The target is a RelE/ParE family toxin of a type II toxin-antitoxin system from an Elusimicrobiota bacterium, possibly a single domain of the protein. Its binding site lay mainly on beta strands and neighbouring loops, and the binder was a 115-residue nanobody.

Target sequence: MFKVIYYVSPRGENFVRDFILSLPEKVGSKVAEHIKYLSLTGPLAKPRYACYLGDKIFELRVSFAHYEPRVLYFFHARGIVLTHGFLKKTRAVPPEEIERAKRIKDGFQ

Starting nanobody: QVQLVESGGGLVQAGGSLRLSCAASGFTVEDTIMYWYRQAPGKEREWVAAILPDEDSTEYADSVKGRFTISRDNAKNTVYLQMNSLKPEDTAVYYCYVNYGGDYWGQGTQVTVSA

In silico complex, binder last:
């Protein structure tokens, strides 16, 4: 079991929490379920739920009711740090989302 | 082209040791999670060990914990599985695995542990 950490910015912003709350309730609940799955499986998450994106950044994959939520994360100190979430509108994760997660990772701790 | 090539398998007596190697190409082993799996005859493939990009944190299946050690040599882009105190139950084909835009498996290396 891996500890899941929601990144909180220096200004107190919890991007993943805000993302989940921005979604229709059932879609947000699915994202929360997948985060719990990730905490229980850690590195053993099945490929359809987690994928490596490069630069030590991973994506948590959710598909529900025509929505494609994504939550980016990295491993730290035997934990999982969730950086932020977004709705995937294209076939590939936009490079700017990966760069955002990398900036959070590089500044973490 | 992601490619994984295992080596180091063989026949060993119970209580013995072997070191498996997995040479990787097409990606950097340091940057992702690398895994060992094994499959005994008539059994499902099962996870054995993982090494994470986070300061090489490691995880092990309960059945091998304390006996097996996963490691990597980033300069050689190679992952290892040091197997000590081997038991007949460890007899299997051992596979190196990575999820990097898809599932990539090596061809496997046979480990046989005799009584």

Residues are numbered sequentially along each chain, not by an antibody scheme. All structures were computed, and every outcome was a prediction drawn from the modelled interface, not a measurement.

At the start, the binder's Ile33, Tyr35, Trp47, Leu52 and Pro53 covered a hydrophobic patch formed by the target's Phe2, Pro43, Leu44, Phe58 and Phe75. CDR3 lay along the target's Pro47, Ala50 and Tyr52, while the binder's Asp54 and Glu59 met target Arg78. Each candidate was made from the working design, the best so far, and compared with it.

Changing aspartate 103 to glutamate in CDR3 was predicted to strengthen binding. Old and new side chains alike rested against the target's Pro47, so the contacts did not explain the gain, though the extra methylene may have fitted the proline ring better while keeping the charge. Glu103 entered the working design.

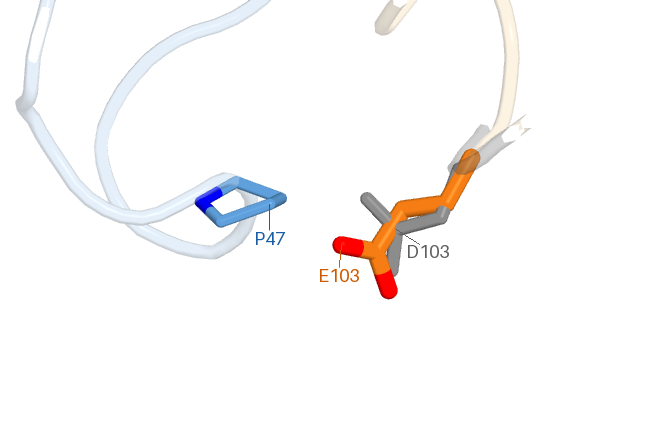
Aspartate 103 to glutamate beside Pro47, with the old side chain in gray, the new one in orange and target residues in blue. These views use one predicted model apiece and draw its polar contacts as dashes; only those that persist from model to model count as bonds in the text.

Proline 53 to leucine, in CDR2, was predicted to be severely damaging. The proline had packed against the target's Phe58, and with leucine no reliable binding arrangement emerged. As leucine is also hydrophobic, the ring's compact shape or its restraint on the backbone probably mattered more than hydrophobicity alone.

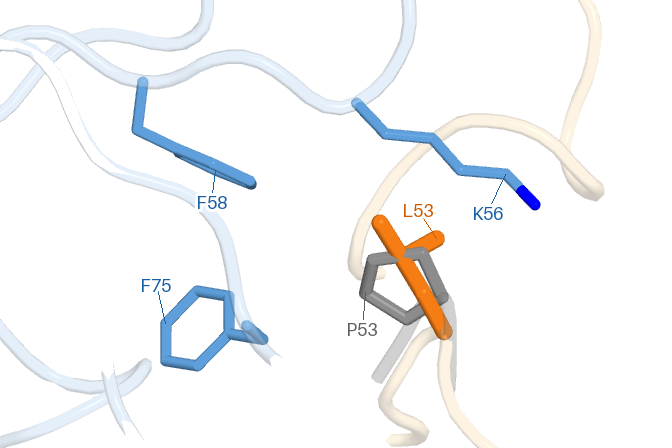
Proline 53 to leucine, with target Lys56, Phe58 and Phe75.

Serine 57 to tyrosine, also in CDR2, was predicted to be neutral. Serine had only grazed the target's Arg78, whereas tyrosine lay against it, but the binder's Asp54 lost its hydrogen bond to the Arg78 backbone. The changes may have offset each other, and serine stayed.

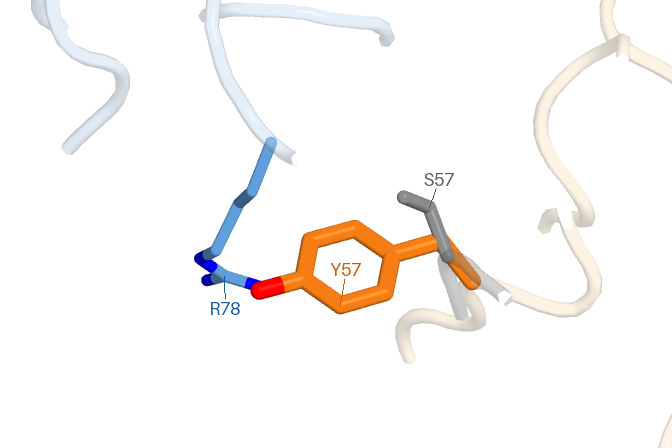
Serine 57 to tyrosine next to target Arg78.

With asparagine 99 changed to phenylalanine in CDR3, the modelled interaction got much weaker. Asn99 had sat against the target's Pro47, but the nanobody now docked differently, with Phe99 on target Ala32. The original site seemed unable to accommodate a large nonpolar ring in place of the small amide.

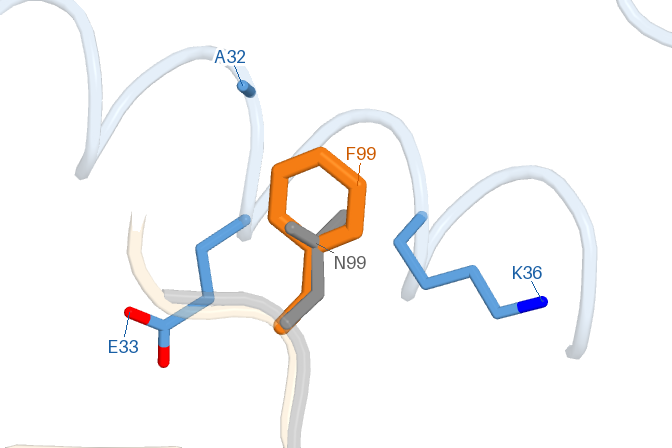
Asparagine 99 to phenylalanine near target Ala32, Glu33 and Lys36, with the earlier binder laid onto the candidate's pose.

Tyrosine 35 to arginine, in CDR1, was predicted to weaken binding greatly. The tyrosine had covered the target's Pro43 and Leu44 and hydrogen-bonded to the Pro43 backbone, and without it the complex could not be modelled with confidence. A flexible, charged side chain was probably a poor substitute on this nonpolar surface.

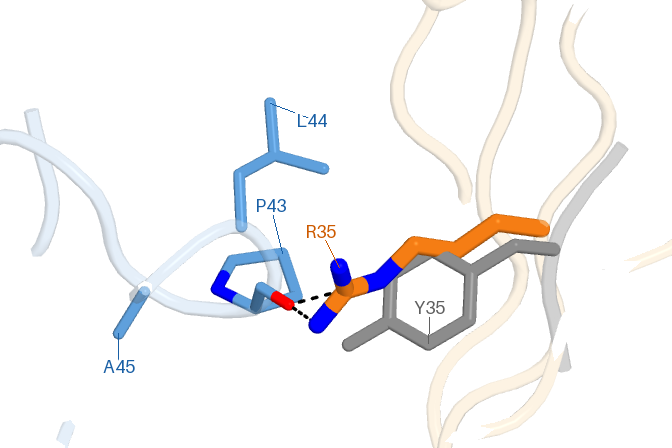
Tyrosine 35 to arginine, with target Pro43, Leu44 and Ala45.

Serine 57 to aspartate left the modelled interaction about as strong as before. Unlike serine, aspartate packed against the target's Arg78 and hydrogen-bonded to its backbone, while the binder's Asp54 gave up its own bond to that backbone. This looked like an exchange of partners, and the edit was not kept.

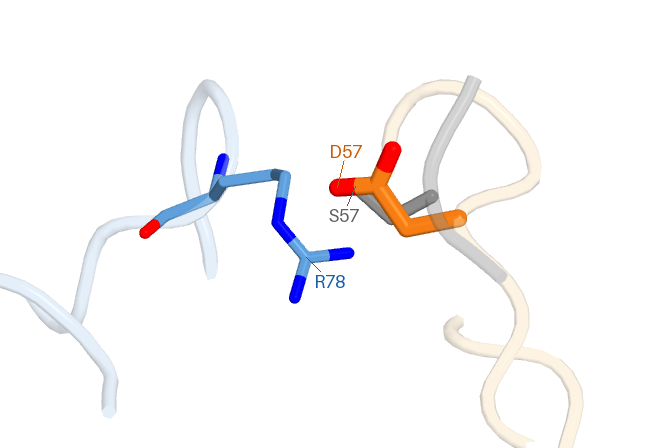
Serine 57 to aspartate beside target Arg78.

The CDR2 edit threonine 58 to proline was predicted to be tolerated, with no clear gain. Either residue merely brushed the target's Arg78. The binder's Pro53 picked up contact with target Phe75, apparently to little effect, and threonine remained.

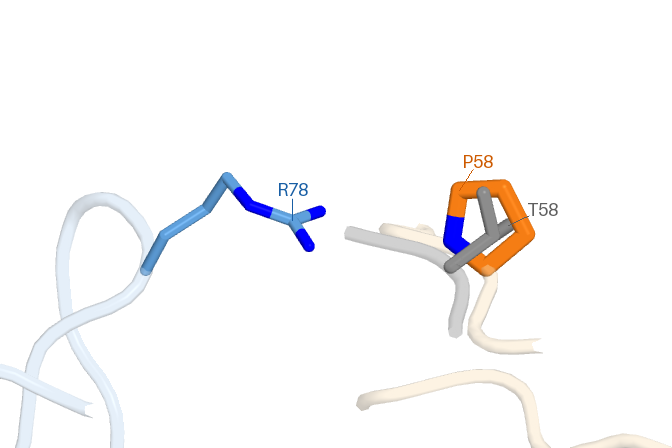
Threonine 58 to proline near target Arg78.

Asparagine 99 to threonine was predicted to be strongly deleterious. Where asparagine had packed on the target's Pro47, threonine gave no dependable placement of the nanobody. Since a small polar residue fared badly just as a large aromatic one had, the position probably needed asparagine's particular shape and amide, which had hydrogen-bonded to the target's Ala50 backbone in the starting design.

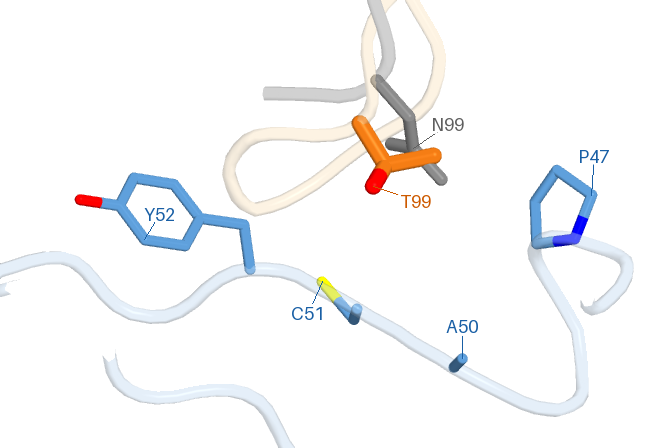
Asparagine 99 to threonine, with target Pro47, Ala50, Cys51 and Tyr52.

For serine 57 to alanine, the predicted effect was neutral. Alanine made closer contact with the target's Arg78 than serine had, and the backbone of binder Thr58 gained a hydrogen bond to that arginine. Extra contact here again brought no evident benefit, so the working design was unchanged.

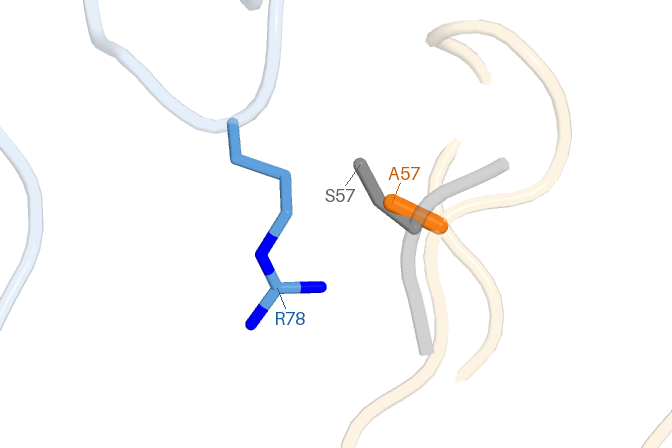
Serine 57 to alanine alongside target Arg78.

The modelled interaction got stronger when glycine 101 in CDR3 was changed to arginine. Glycine had made no consistent contact, but Arg101 paired its backbone with that of the target's Tyr52 and hydrogen-bonded to the backbone of target Leu53. The gain plausibly came from fastening CDR3 to this strand, through main-chain bonding more than charge pairing. Arg101 was carried forward.

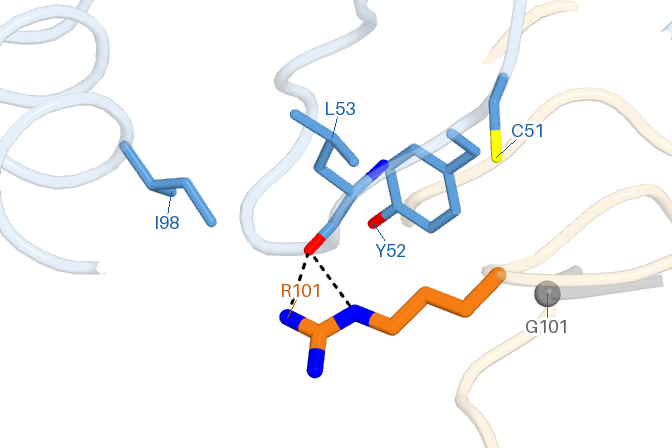
Glycine 101 to arginine, with target Cys51, Tyr52, Leu53 and Ile98.

Next door, glycine 102 to valine was predicted to be deleterious. Glycine's faint contact with the target's Cys51 disappeared, valine found no steady partner, and the backbone of binder Asp31 lost its hydrogen bond to target Tyr52. A side chain branched so close to the backbone may have strained the loop. The candidate was set aside.

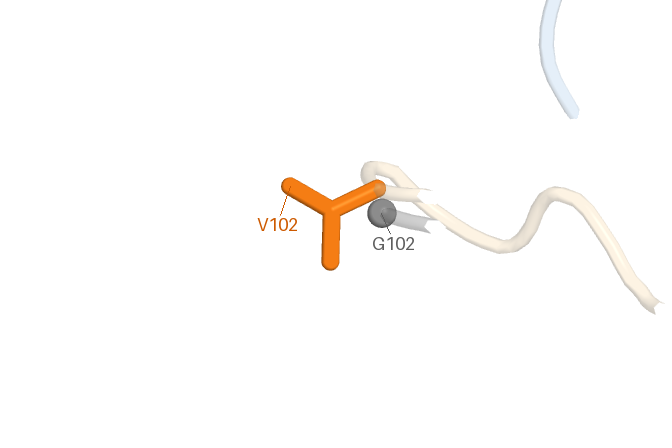
Glycine 102 to valine, with no target residue near enough to be drawn.

Together, proline 53 to glycine, serine 57 to glycine and tyrosine 100 to asparagine were predicted to weaken binding sharply. The original residues had packed, respectively, against the target's Phe58, its Arg78, and its Tyr52 and Leu53, and the candidate had no trustworthy bound structure. Added CDR2 flexibility and the loss of an aromatic ring in CDR3 could each have contributed, but their effects could not be separated.

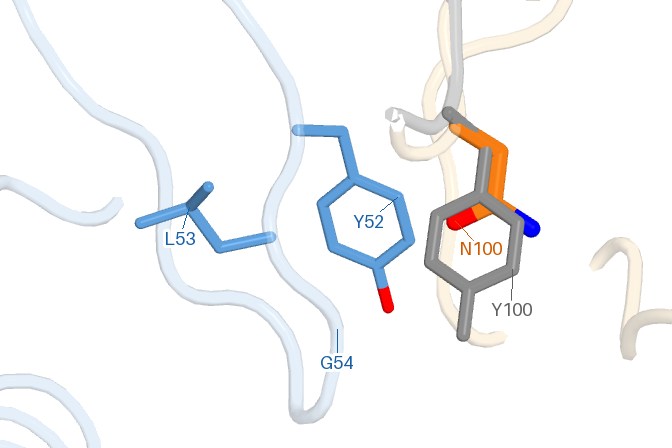
Tyrosine 100 to asparagine near target Tyr52, Leu53 and Gly54, with the candidate laid onto the working design's pose.

A candidate combining aspartate 31 to asparagine in CDR1, proline 53 to tyrosine and serine 57 to aspartate was predicted to be highly damaging. Asp31 had contacted the target's Tyr52 and Lys56, Pro53 its Phe58 and Ser57 its Arg78, but no convincing complex remained. Asp57 alone had been neutral, and the earlier leucine result cast suspicion on losing Pro53, although removing the negative charge beside Lys56 might also have hurt.

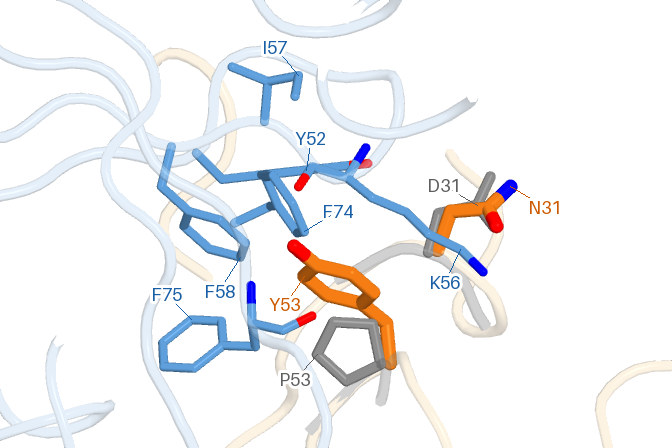
Proline 53 to tyrosine and aspartate 31 to asparagine, laid onto the working design's pose, with target Tyr52, Lys56, Ile57, Phe58, Phe74 and Phe75.

The combination of serine 57 to leucine, tyrosine 100 to phenylalanine and glycine 102 to glutamate was predicted to be advantageous. Leu57 reached the target's Ala77 as well as Arg78, Phe100 kept the tyrosine's packing on target Tyr52 and Leu53, and Glu102 had no lasting contact. The backbone of binder Arg101 gained a hydrogen bond to target Arg61, while binder Asp54 lost its bond to the Arg78 backbone. No single edit could be credited, though the result showed that position 102 did not have to be glycine. All three joined the working design.

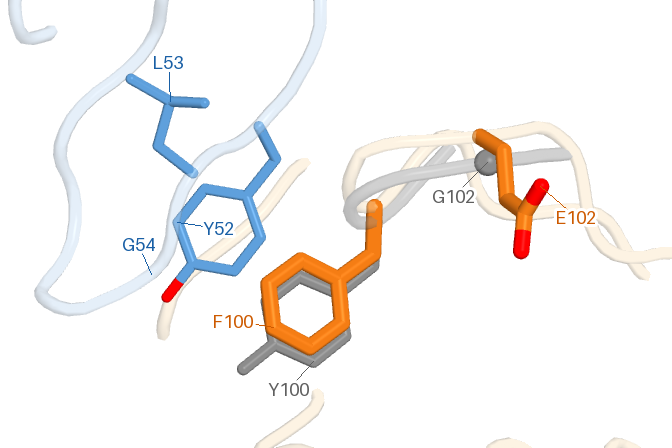
Tyrosine 100 to phenylalanine and glycine 102 to glutamate, with target Tyr52, Leu53 and Gly54.

Phenylalanine 100 to leucine made the modelled interaction weaker. Leucine still touched the target's Tyr52 but no longer its Leu53. The binder's Asn99 and Arg101 also lost their main-chain pairing with Tyr52, and Arg101 its bond to the Leu53 backbone. The broad aromatic ring seemed to hold its neighbours against the strand, and Phe100 was retained.

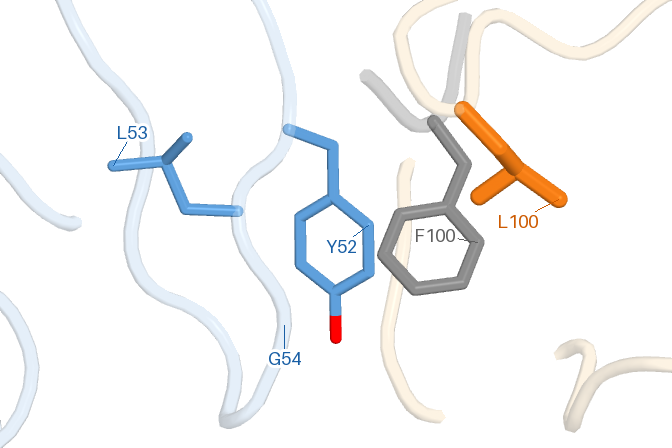
Phenylalanine 100 to leucine, with target Tyr52, Leu53 and Gly54.

Aspartate 31 to glutamate was predicted to make little difference to binding. The longer side chain stayed against the target's Lys56 and added a hydrogen bond to target Tyr52. Either acid apparently suited the spot beside the lysine, and aspartate was left in place.

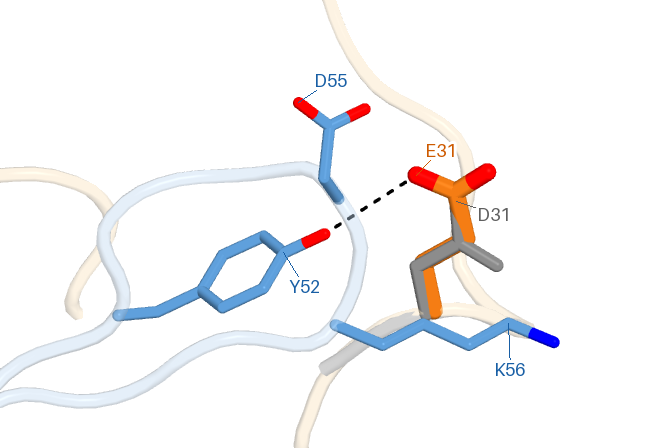
Aspartate 31 to glutamate, with target Tyr52, Asp55 and Lys56.

In CDR2, glutamate 55 to serine was predicted to be beneficial, and it was kept. Neither residue touched the target consistently, so direct contacts offered no explanation. Removing a charge between the binder's Asp54 and Asp56 may have eased repulsion within the loop.

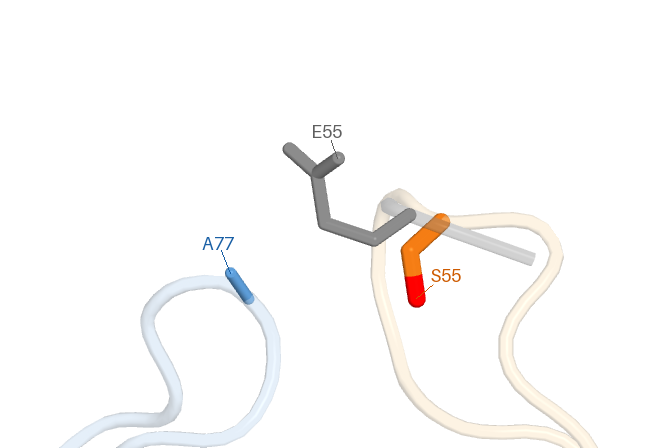
Glutamate 55 to serine near target Ala77.

That candidate was the best overall, carrying Ser55, Leu57, Phe100, Arg101, Glu102 and Glu103. It was predicted to bind far more strongly than the starting nanobody, with a confidently modelled interface.

Final nanobody: QVQLVESGGGLVQAGGSLRLSCAASGFTVEDTIMYWYRQAPGKEREWVAAILPDSDLTEYADSVKGRFTISRDNAKNTVYLQMNSLKPEDTAVYYCYVNFREEYWGQGTQVTVSA

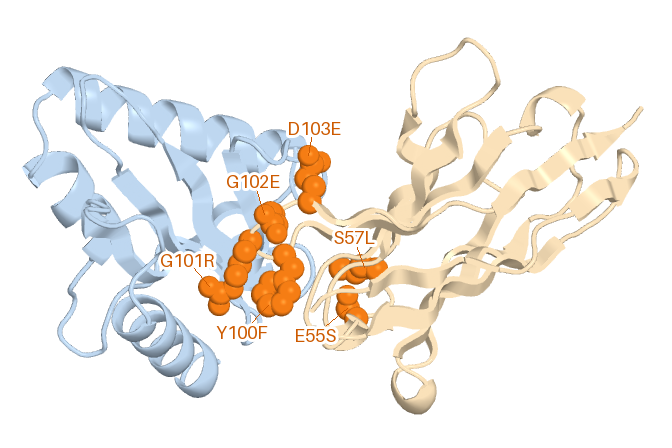
The whole final complex, with the target in pale blue, the binder in pale orange and side chains that differ from the start as orange spheres.

The predictions favored a binder that covered the target's hydrophobic patch and paired with its strand around Tyr52. On the patch, that meant keeping Tyr35 for packing and hydrogen bonding at target Pro43, and the compact Pro53 against target Phe58 and Phe75. The binder's Ile33, Trp47 and Leu52 completed this surface but were never varied. Along the strand, the models preferred asparagine at binder position 99, an aromatic ring at 100 and arginine over glycine at 101, with glutamate over aspartate at 103 beside target Pro47.

Around these, the binder's Asp54 and Glu59 ended in salt bridges with target Lys56 and Arg78, respectively. Binder position 31 took either acid, 57 accepted varied side chains, and 55 did better with serine than glutamate. The predictions argued against replacing Pro53 or Asn99, and against arginine at 35, leucine at 100 or valine at 102. They also gave little reason to pursue extra contact with target Arg78 for its own sake.